Mutations in a nanobody against a cysteine-rich CPCC domain protein

The target is a cysteine-rich CPCC domain-containing protein from Gammaproteobacteria.

Target sequence: MKREQAINGLFVCPCCGYATLGEICNYEICGICFWEDDGQDDLETGECWGGPNYISLEEGRLNFLKIGVSDPKDKRCVRRPKESDINFSKYKISNGTVVRAENT

Starting nanobody, numbered sequentially along the chain: QVQLVESGGGVVQPGRSLRLSCAASGFIAEFPREGWYRQAPGKQRELVANIHVGTGLAYYADSVKGRFTISRDNSKNTMYLQMNSLKPEDTAVYYCAKVLLYEGPRIENVWGQGTQVTVSS

This is the structural model for those sequences.
């Protein structure tokens, strides 16, 4: 599995697409969306992996796009993205599912 | 700084029980989610159970469902893992972790140093 790393040295959160993680697949928690990185990524997003998140990655991505947090019950724990944050992987909702948005 | 200390590990025979404790000390902080992880020799660390503090909702790995119970004592800021019907495959170092919310944009798991659980036939 390959995880993108932004210019600032941070790895991309698989849920929100912002570069917030100091390492990959080691249970770090994204401060923007509260996803705990258990190693799930694009390969299998529709199932809950039984890790620290109670929902699937697809659900987490959808929730972030709709309400700014991976899981509604964690909404008070996150911060909004700011201009200095790097949104490396951009997502959008298409036909009820989350897909990568194209650059440009 | 917040420090977590696990206790209650040991060597037991299959089918027996152990109760792990995780006590937090130092700066008092809000911990919205707390959990137990384990790492067996040569394996990746894995989640065993966690609990959402605000709702009491708990989640368990399939391998421990029905045998392990996570709980908290809010008055002591202490988390527990009751491990019943222990099997040799439960042998691992068990770590507690608590999600710490700092002022500003900082969220992280804080980890204990681990306690050894050995289930030997």
């Amino acid at each position: 599995m390959k995880r993108e790393q932004a210019i600032n040295g941070l790895f991309v959160c698989p849920c929100c697409g912002y570069a917030t993680l100091g390492e990959i697949c080691n249970y770090e928690i994204c401060g923007i969306c509260f996803w705990e990185d258990d190693g799930q990524d694009d390969l299998e997003t529709g199932e809950c992996w039984g890790g620290p998140n109670y929902i699937s990655l697809e659900e987490g991505r959808l929730n972030f796009l709709k309400i700014g947090v991976s899981d509604p019950k964690d909404k008070r724990c996150v911060r909004r993205p700011k201009e200095s944050d790097i949104n490396f992987s951009k997502y959008k909702i298409s036909n009820g599912t989350v897909v990568r948005a194209e650059n440009t | 700084q917040v420090q977590l200390v696990e206790s209650g590990g040991g060597v037991v025979q299959p089918g027996r029980s152990l109760r792990l404790s995780c006590a937090a000390s130092g700066f008092i902080a809000e911990f919205p989610r707390e959990g137990w992880y384990r790492q067996a020799p040569g394996k990746q660390r894995e989640l065993v159970a966690n609990i959402h503090v605000g709702t009491g909702l708990a989640y368990y790995a399939d391998s421990v469902k029905g045998r392990f119970t996570i709980s908290r004592d809010n008055s002591k800021n202490t988390m527990y893992l009751q491990m019943n019907s222990l099997k040799p495959e439960d042998t691992a170092v068990y770590y507690c972790a608590k999600v710490l919310l700092y002022e500003g944009p900082r969220i992280e798991n804080v980890w204990g140093q681990g306690t050894q659980v050995t289930v030997s036939s």

All structures and outcomes here are computed predictions, and none has been tested at the bench.

The first step combines Pro32→Ile in CDR1 with Ala58→Ile in CDR2. Relative to the starting design, the pair is predicted to favor complex formation. Ile32 lies against target Phe34 and Cys77, as the proline did, while Ile58 grazes target Tyr54 where alanine had no stable contact. Isoleucine may fit the hydrophobic patch better, but several hydrogen bonds shift elsewhere and neither mutation can take the credit alone. Both are carried forward as the current lead.

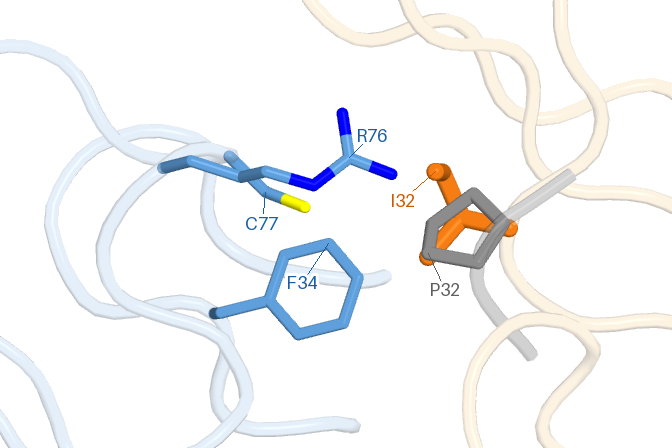
Pro32→Ile beside target Phe34, Arg76 and Cys77, with the old side chain gray, the new one orange and target residues blue. The close-ups each come from a single predicted structure, whose polar contacts are dashed; the discussion ignores those that don't recur across predictions.

Next come Arg33→Phe in CDR1 and Ile107→Met in CDR3. Set against the current lead, this variant is computed to be far worse. Arg33 forms salt bridges with target Glu36 and Asp74, which phenylalanine cannot do, and Ile107 rests on target Ile29, Gly31 and Phe34. Either change could be responsible, and the model finds no reliable binding pose to inspect.

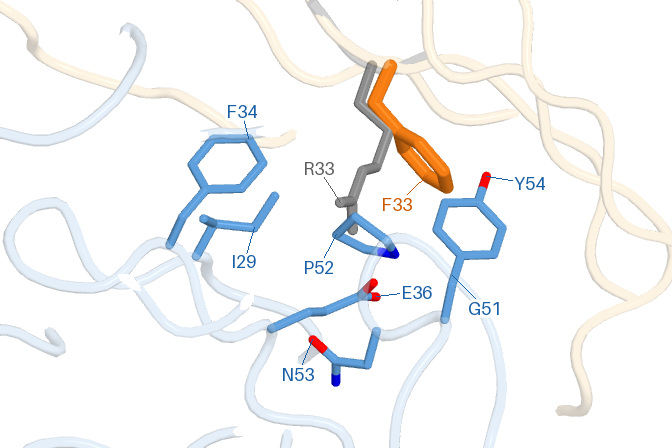
Arg33→Phe with target Phe34, Glu36 and Pro52.

The predicted affinity conferred by Leu57→Gly and Tyr59→Pro, both in CDR2, roughly equals that of the current lead. Gly57 gives up the contact with target Lys73, and Pro59 keeps target Tyr54 but lets go of Gly50 and Gly51. The original side chains seem to contribute little, and the lead stays as it is.

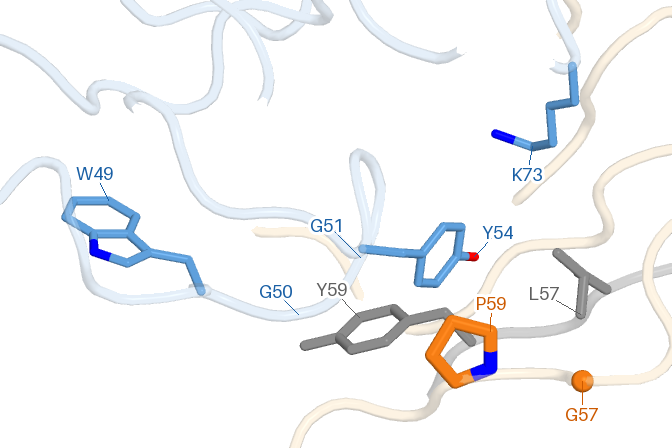
Leu57→Gly and Tyr59→Pro near target Gly50, Gly51, Tyr54 and Lys73.

Relative to the current lead, Glu30→Ala in CDR1 with Val99→Ile in CDR3 seems to disfavor complex formation in the model. Alanine removes the salt bridge to target Arg76, while Ile99 touches the same target residues as valine, Ile29 and Phe34. The cost could come from the lost polar contact or from crowding by the extra methyl group.

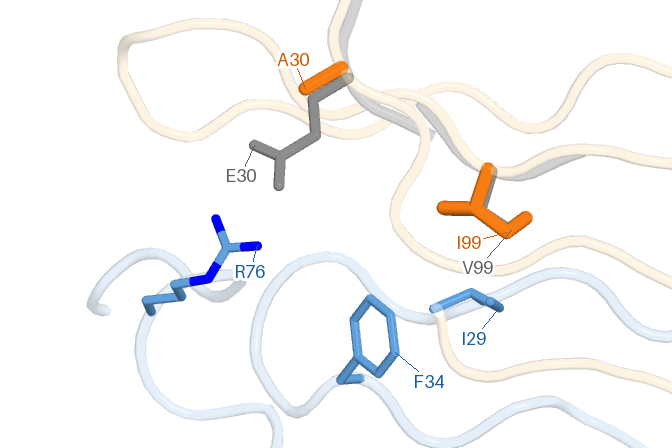
Glu30→Ala and Val99→Ile with target Ile29, Phe34 and Arg76.

Leu57→Ala, taken alone against the current lead, is computed to be about the same. The short side chain no longer reaches target Lys73, which again suggests that this contact is dispensable. Leucine stays.

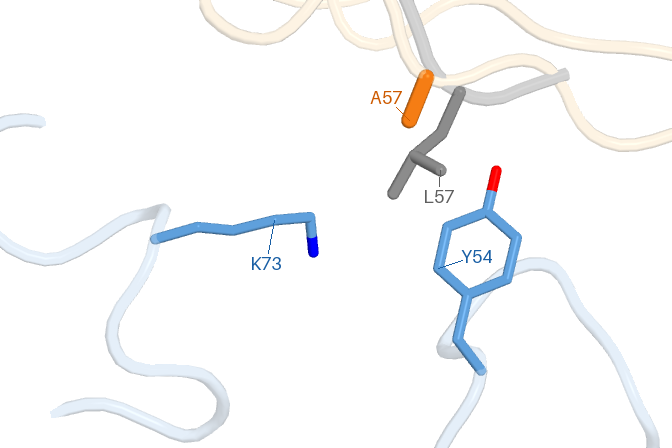
Leu57→Ala near target Tyr54 and Lys73.

With Tyr59→Ala and Val99→Asp, predicted affinity trails that of the current lead by a wide margin. The nanobody can no longer be placed with confidence. Alanine removes the ring lying on target Gly50, Gly51 and Tyr54, but proline was tolerated there. Suspicion therefore falls on Asp99, which would press a carboxylate against hydrophobic target Ile29 and Phe34.

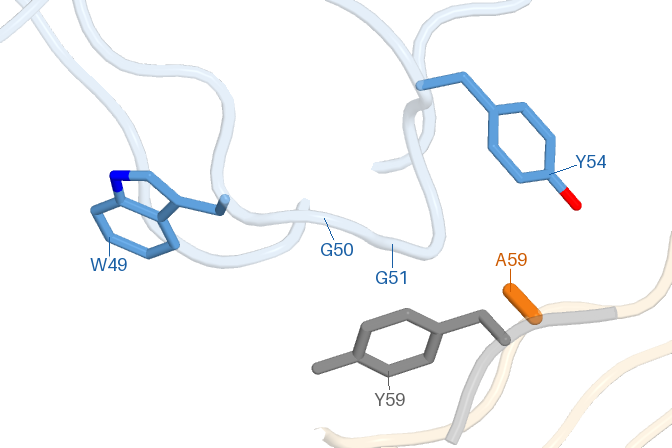
Tyr59→Ala with target Trp49, Gly50, Gly51 and Tyr54.

The next step pairs Arg33→Trp with Asn109→Trp in CDR3. Relative to the current lead, it is predicted to strongly disfavor complex formation, and no dependable pose emerges. Asn109 only brushes target Tyr27, Glu28 and Ile29, but an indole may not fit in its place. At binder position 33, an aromatic ring again displaces the charge that serves target Glu36, a suggestive pattern even though neither case isolates it.

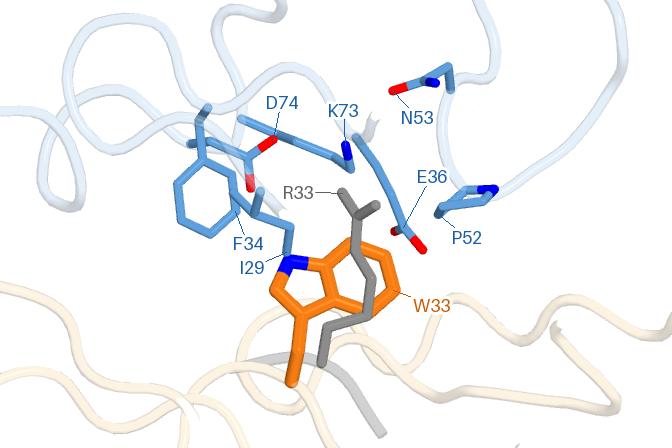
Arg33→Trp among target Phe34, Glu36, Lys73 and Asp74.

Ile58→Val with Tyr59→Leu comes out about level with the current lead in the calculation. Val58 skims target Tyr54 just as isoleucine does, and Leu59 settles on target Gly50, Pro52 and Tyr54. Binder Leu57 gains a backbone hydrogen bond to that tyrosine without evident net benefit, and neither mutation is kept.

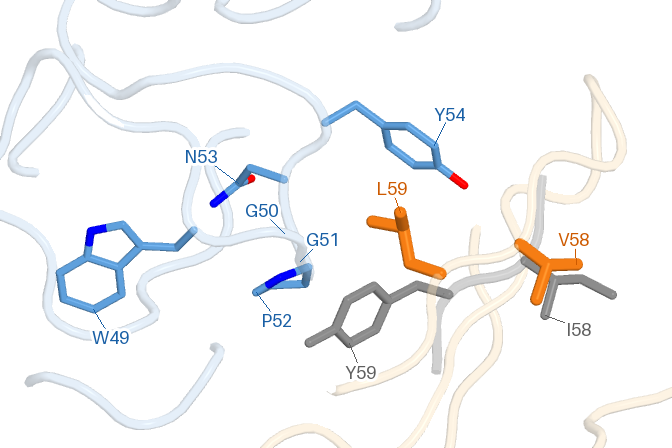
Ile58→Val and Tyr59→Leu along the target loop from Trp49 to Tyr54.

The predicted affinity conferred by Arg33→Lys exceeds that of the current lead. Lysine preserves the salt bridge to target Glu36 and the hydrogen bond to the backbone of target Pro52. It gives up target Asp74, but also escapes arginine's close approach to the positive target Lys73. A more compact charged group probably keeps the useful pairing with less repulsion, and binder Asn109 now also leans on target Ile29. Lys33 joins the lead.

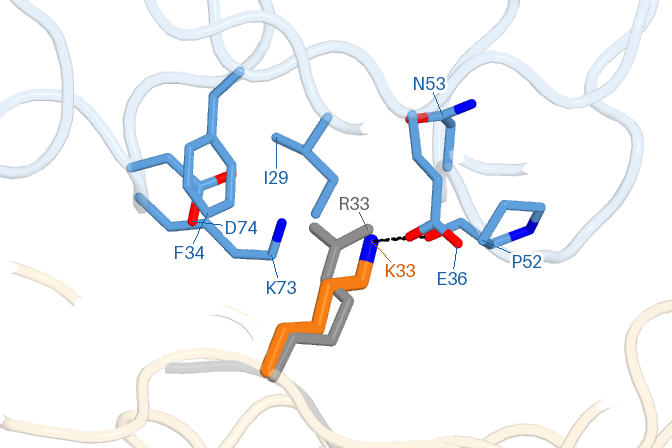
Arg33→Lys with target Glu36, Pro52, Lys73 and Asp74.

Relative to the current lead, Leu101→Met with Ile107→Glu, both in CDR3, is expected to disfavor complex formation severely. Met101 retains leucine's contact with target Cys77. Glu107 gains a main-chain hydrogen bond with target Ile29 but loses target Gly31 and sets a charge against Ile29 and Phe34, where shedding water is probably costly. Binder Pro105 also leaves target Cys77 and Val78, and binder Glu108 approaches the like-charged target Glu28, so the damage may be spread along the loop.

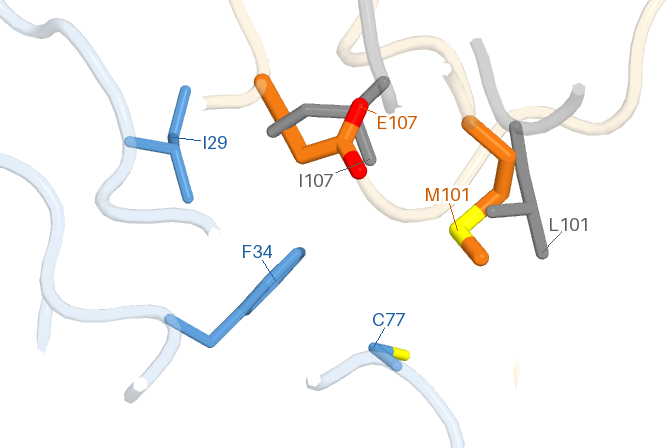
Leu101→Met and Ile107→Glu with target Ile29, Phe34 and Cys77, the old binder superposed on the new pose.

Ile107→His, compared on its own with the current lead, is computed to be worse. Histidine makes the same main-chain bond as glutamate and still touches target Ile29 and Phe34, but the contact with target Gly31 goes, as does the salt bridge from binder Glu30 to target Arg76. The likely reading is that this patch prefers an aliphatic side chain to a polar one.

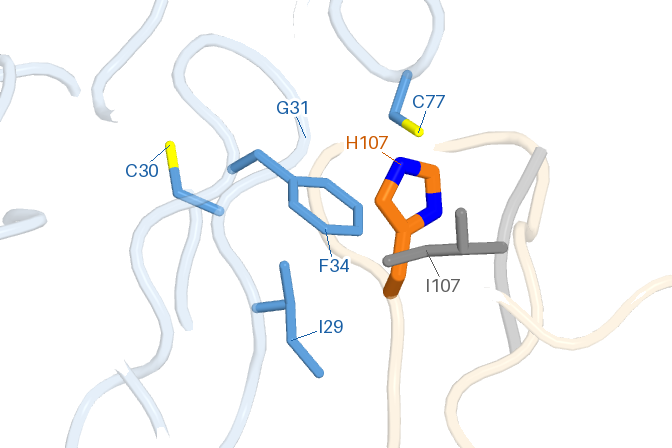
Ile107→His with target Ile29, Gly31 and Phe34, the old binder superposed on the new pose.

The modelled affinity with Pro105→Trp in CDR3 falls short of the current lead's. Proline sits on target Cys77 and Val78, whereas tryptophan lies on Val78 and Arg79 and hydrogen-bonds to the backbone of target Arg76. Meanwhile binder Asn109 trades its contacts with target Glu28 and Ile29 for a bond to the Tyr27 backbone. The large ring, or the loss of proline's rigidity, may unsettle the loop.

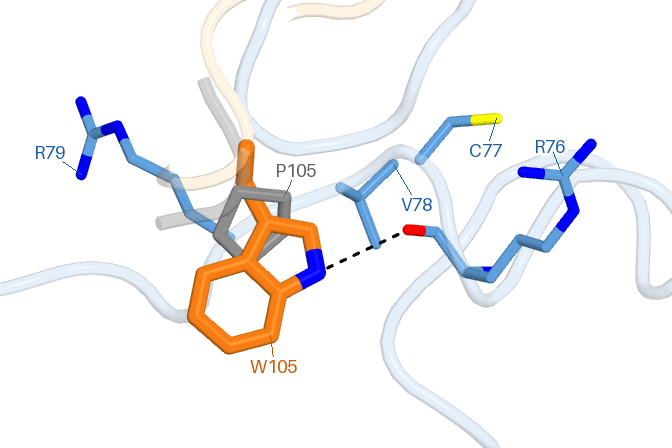
Pro105→Trp beside target Arg76, Cys77, Val78 and Arg79.

Relative to the current lead, Asn109→Lys appears in the model to favor complex formation. Asparagine touches target Glu28 and Ile29 and bonds to the latter's backbone. Lysine still lies along Ile29, but bonds to the backbone of target Tyr27 and forms a salt bridge with target Glu36. Giving that carboxylate a second positive partner is the plausible gain, perhaps helped by new backbone hydrogen bonds from binder His52 and Leu57 to target Tyr54. Lys109 is carried forward.

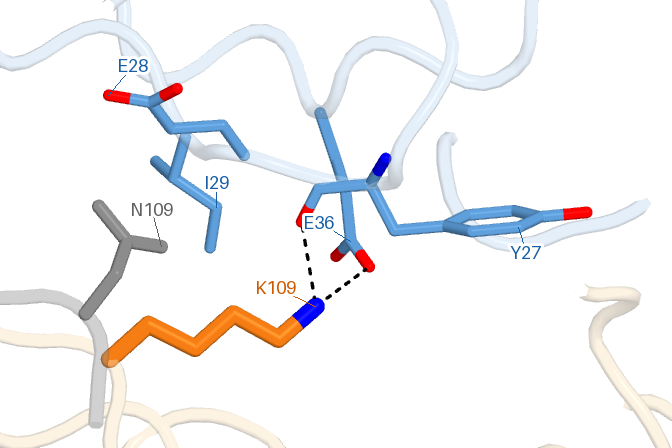
Asn109→Lys with target Tyr27, Glu28, Ile29 and Glu36.

Ile32→Gln against the current lead is predicted to be roughly equivalent. Glutamine keeps target Cys77 but loses target Phe34, and binder His52 drops its backbone bond to target Tyr54. Position 32 apparently need not be hydrophobic in this background, though isoleucine is retained.

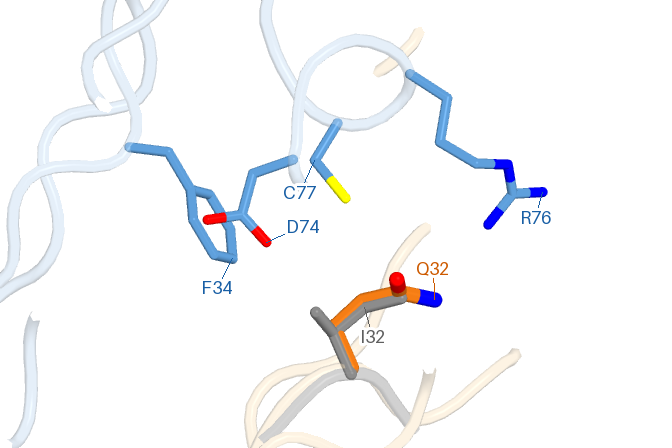
Ile32→Gln near target Phe34, Asp74, Arg76 and Cys77.

The expected affinity with Leu57→Ile about matches that of the current lead. Isoleucine stays against target Tyr54 and adds target Lys73, while the backbone hydrogen bond to the tyrosine disappears. This fits the tolerance already seen with glycine and alanine, and the lead is unchanged.

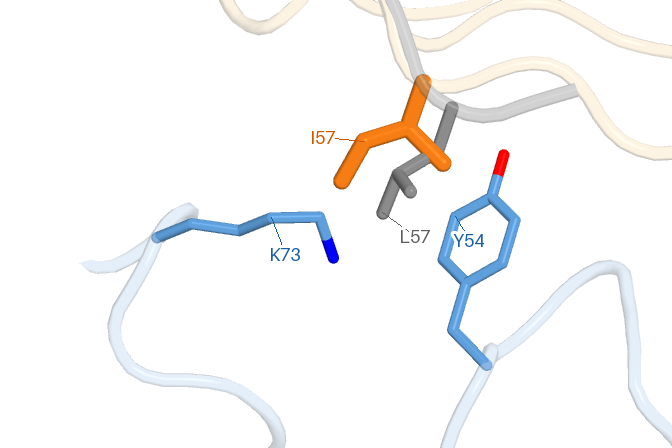
Leu57→Ile beside target Tyr54 and Lys73.

Relative to the current lead, Glu30→Gln seems to leave modelled complex formation largely unaffected. The salt bridge to target Arg76 becomes a hydrogen bond, so a neutral polar partner appears sufficient for this arginine. Glutamate stays.

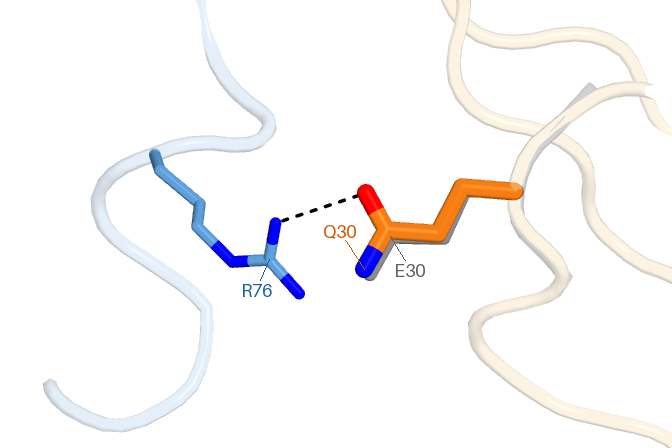
Glu30→Gln with target Arg76.

Set beside the current lead, Tyr59→Arg is computed to be about as good. Tyrosine lies flat on target Gly50 and Gly51, whereas arginine hydrogen-bonds to the backbone of target Trp49 and Gly51 and rests on Tyr54. The new bonds may merely replace those made with water, and the mutation is not adopted.

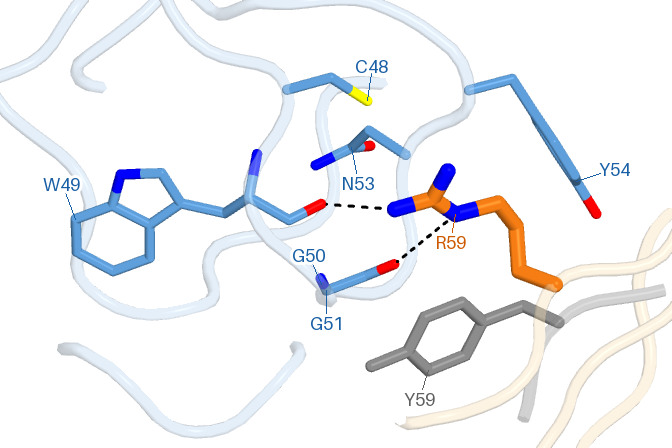
Tyr59→Arg with target Trp49, Gly50, Gly51 and Tyr54.

The predicted affinity conferred by Lys109→Arg roughly equals that of the current lead. Arginine reproduces lysine's salt bridge with target Glu36, its bond to the backbone of target Tyr27 and its contact with target Ile29, while binder Leu57 picks up target Lys73. A long, positively charged side chain seems to be what counts here, and lysine is kept.

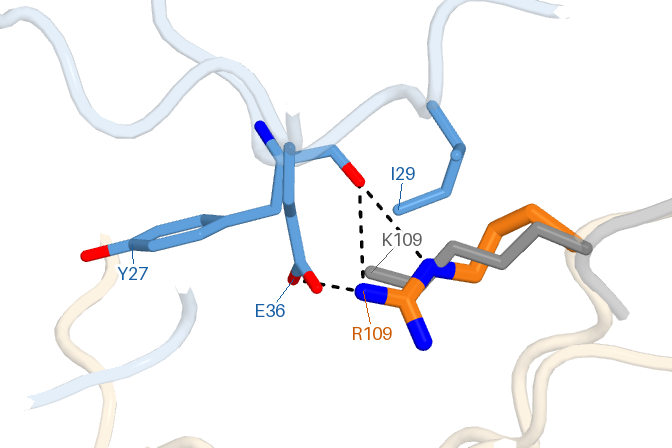
Lys109→Arg with target Tyr27, Ile29 and Glu36.

Relative to the current lead, Asn50→Trp in CDR2 is predicted to disfavor complex formation. Tryptophan exchanges asparagine's hydrogen bond to target Tyr54 for contact with target Pro52. Binder His52 and Leu57 both lose their backbone bonds to Tyr54, and His52 no longer lies against its ring. Each backbone bond was lost harmlessly before, so the cost probably comes from the indole disturbing the whole group around the tyrosine.

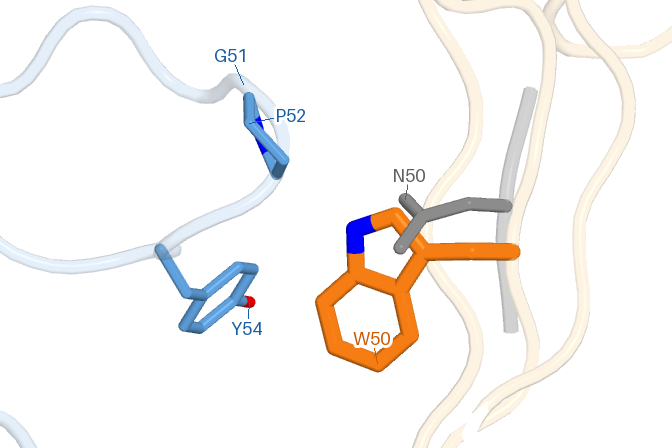
Asn50→Trp beside target Gly51, Pro52 and Tyr54.

The best design overall carries Pro32→Ile, Arg33→Lys, Ala58→Ile and Asn109→Lys. It is predicted to bind far better than the starting nanobody, and its interface is modelled with confidence.

Final sequence: QVQLVESGGGVVQPGRSLRLSCAASGFIAEFIKEGWYRQAPGKQRELVANIHVGTGLIYYADSVKGRFTISRDNSKNTMYLQMNSLKPEDTAVYYCAKVLLYEGPRIEKVWGQGTQVTVSS

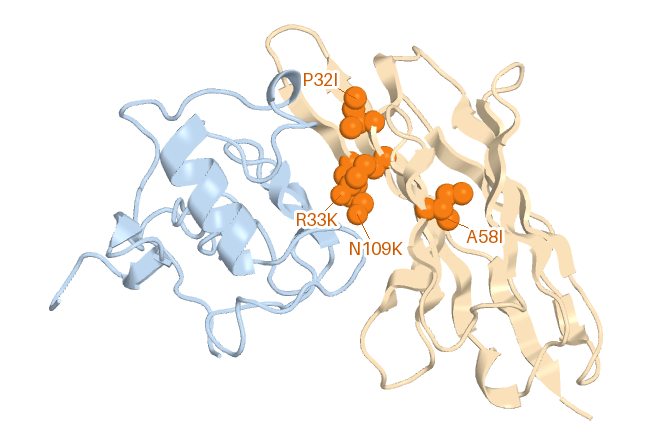
The whole final complex, with the target pale blue, the binder pale orange and the side chains that differ from the start as orange spheres.

For this target, the predictions favor a binder that brings positive charge to target Glu36 from two positions, with lysine at 33 and lysine or arginine at 109. They also favor branched aliphatic side chains, binder Val99 and Ile107, over target Ile29 and Phe34. Around this core, glutamate or glutamine at binder position 30 suits target Arg76, binder Asn50 suits target Tyr54, and binder Pro105 suits target Cys77 and Val78. The framework contacts with target Tyr27 are never mutated, so their worth is unknown, while binder positions 32, 57 and 59 accept quite varied side chains.

The predictions argue against histidine at binder position 107 and tryptophan at 50 or 105. Aromatic rings at 33 and acidic side chains at 99 or 107 also look best avoided, although that evidence comes only from paired mutations.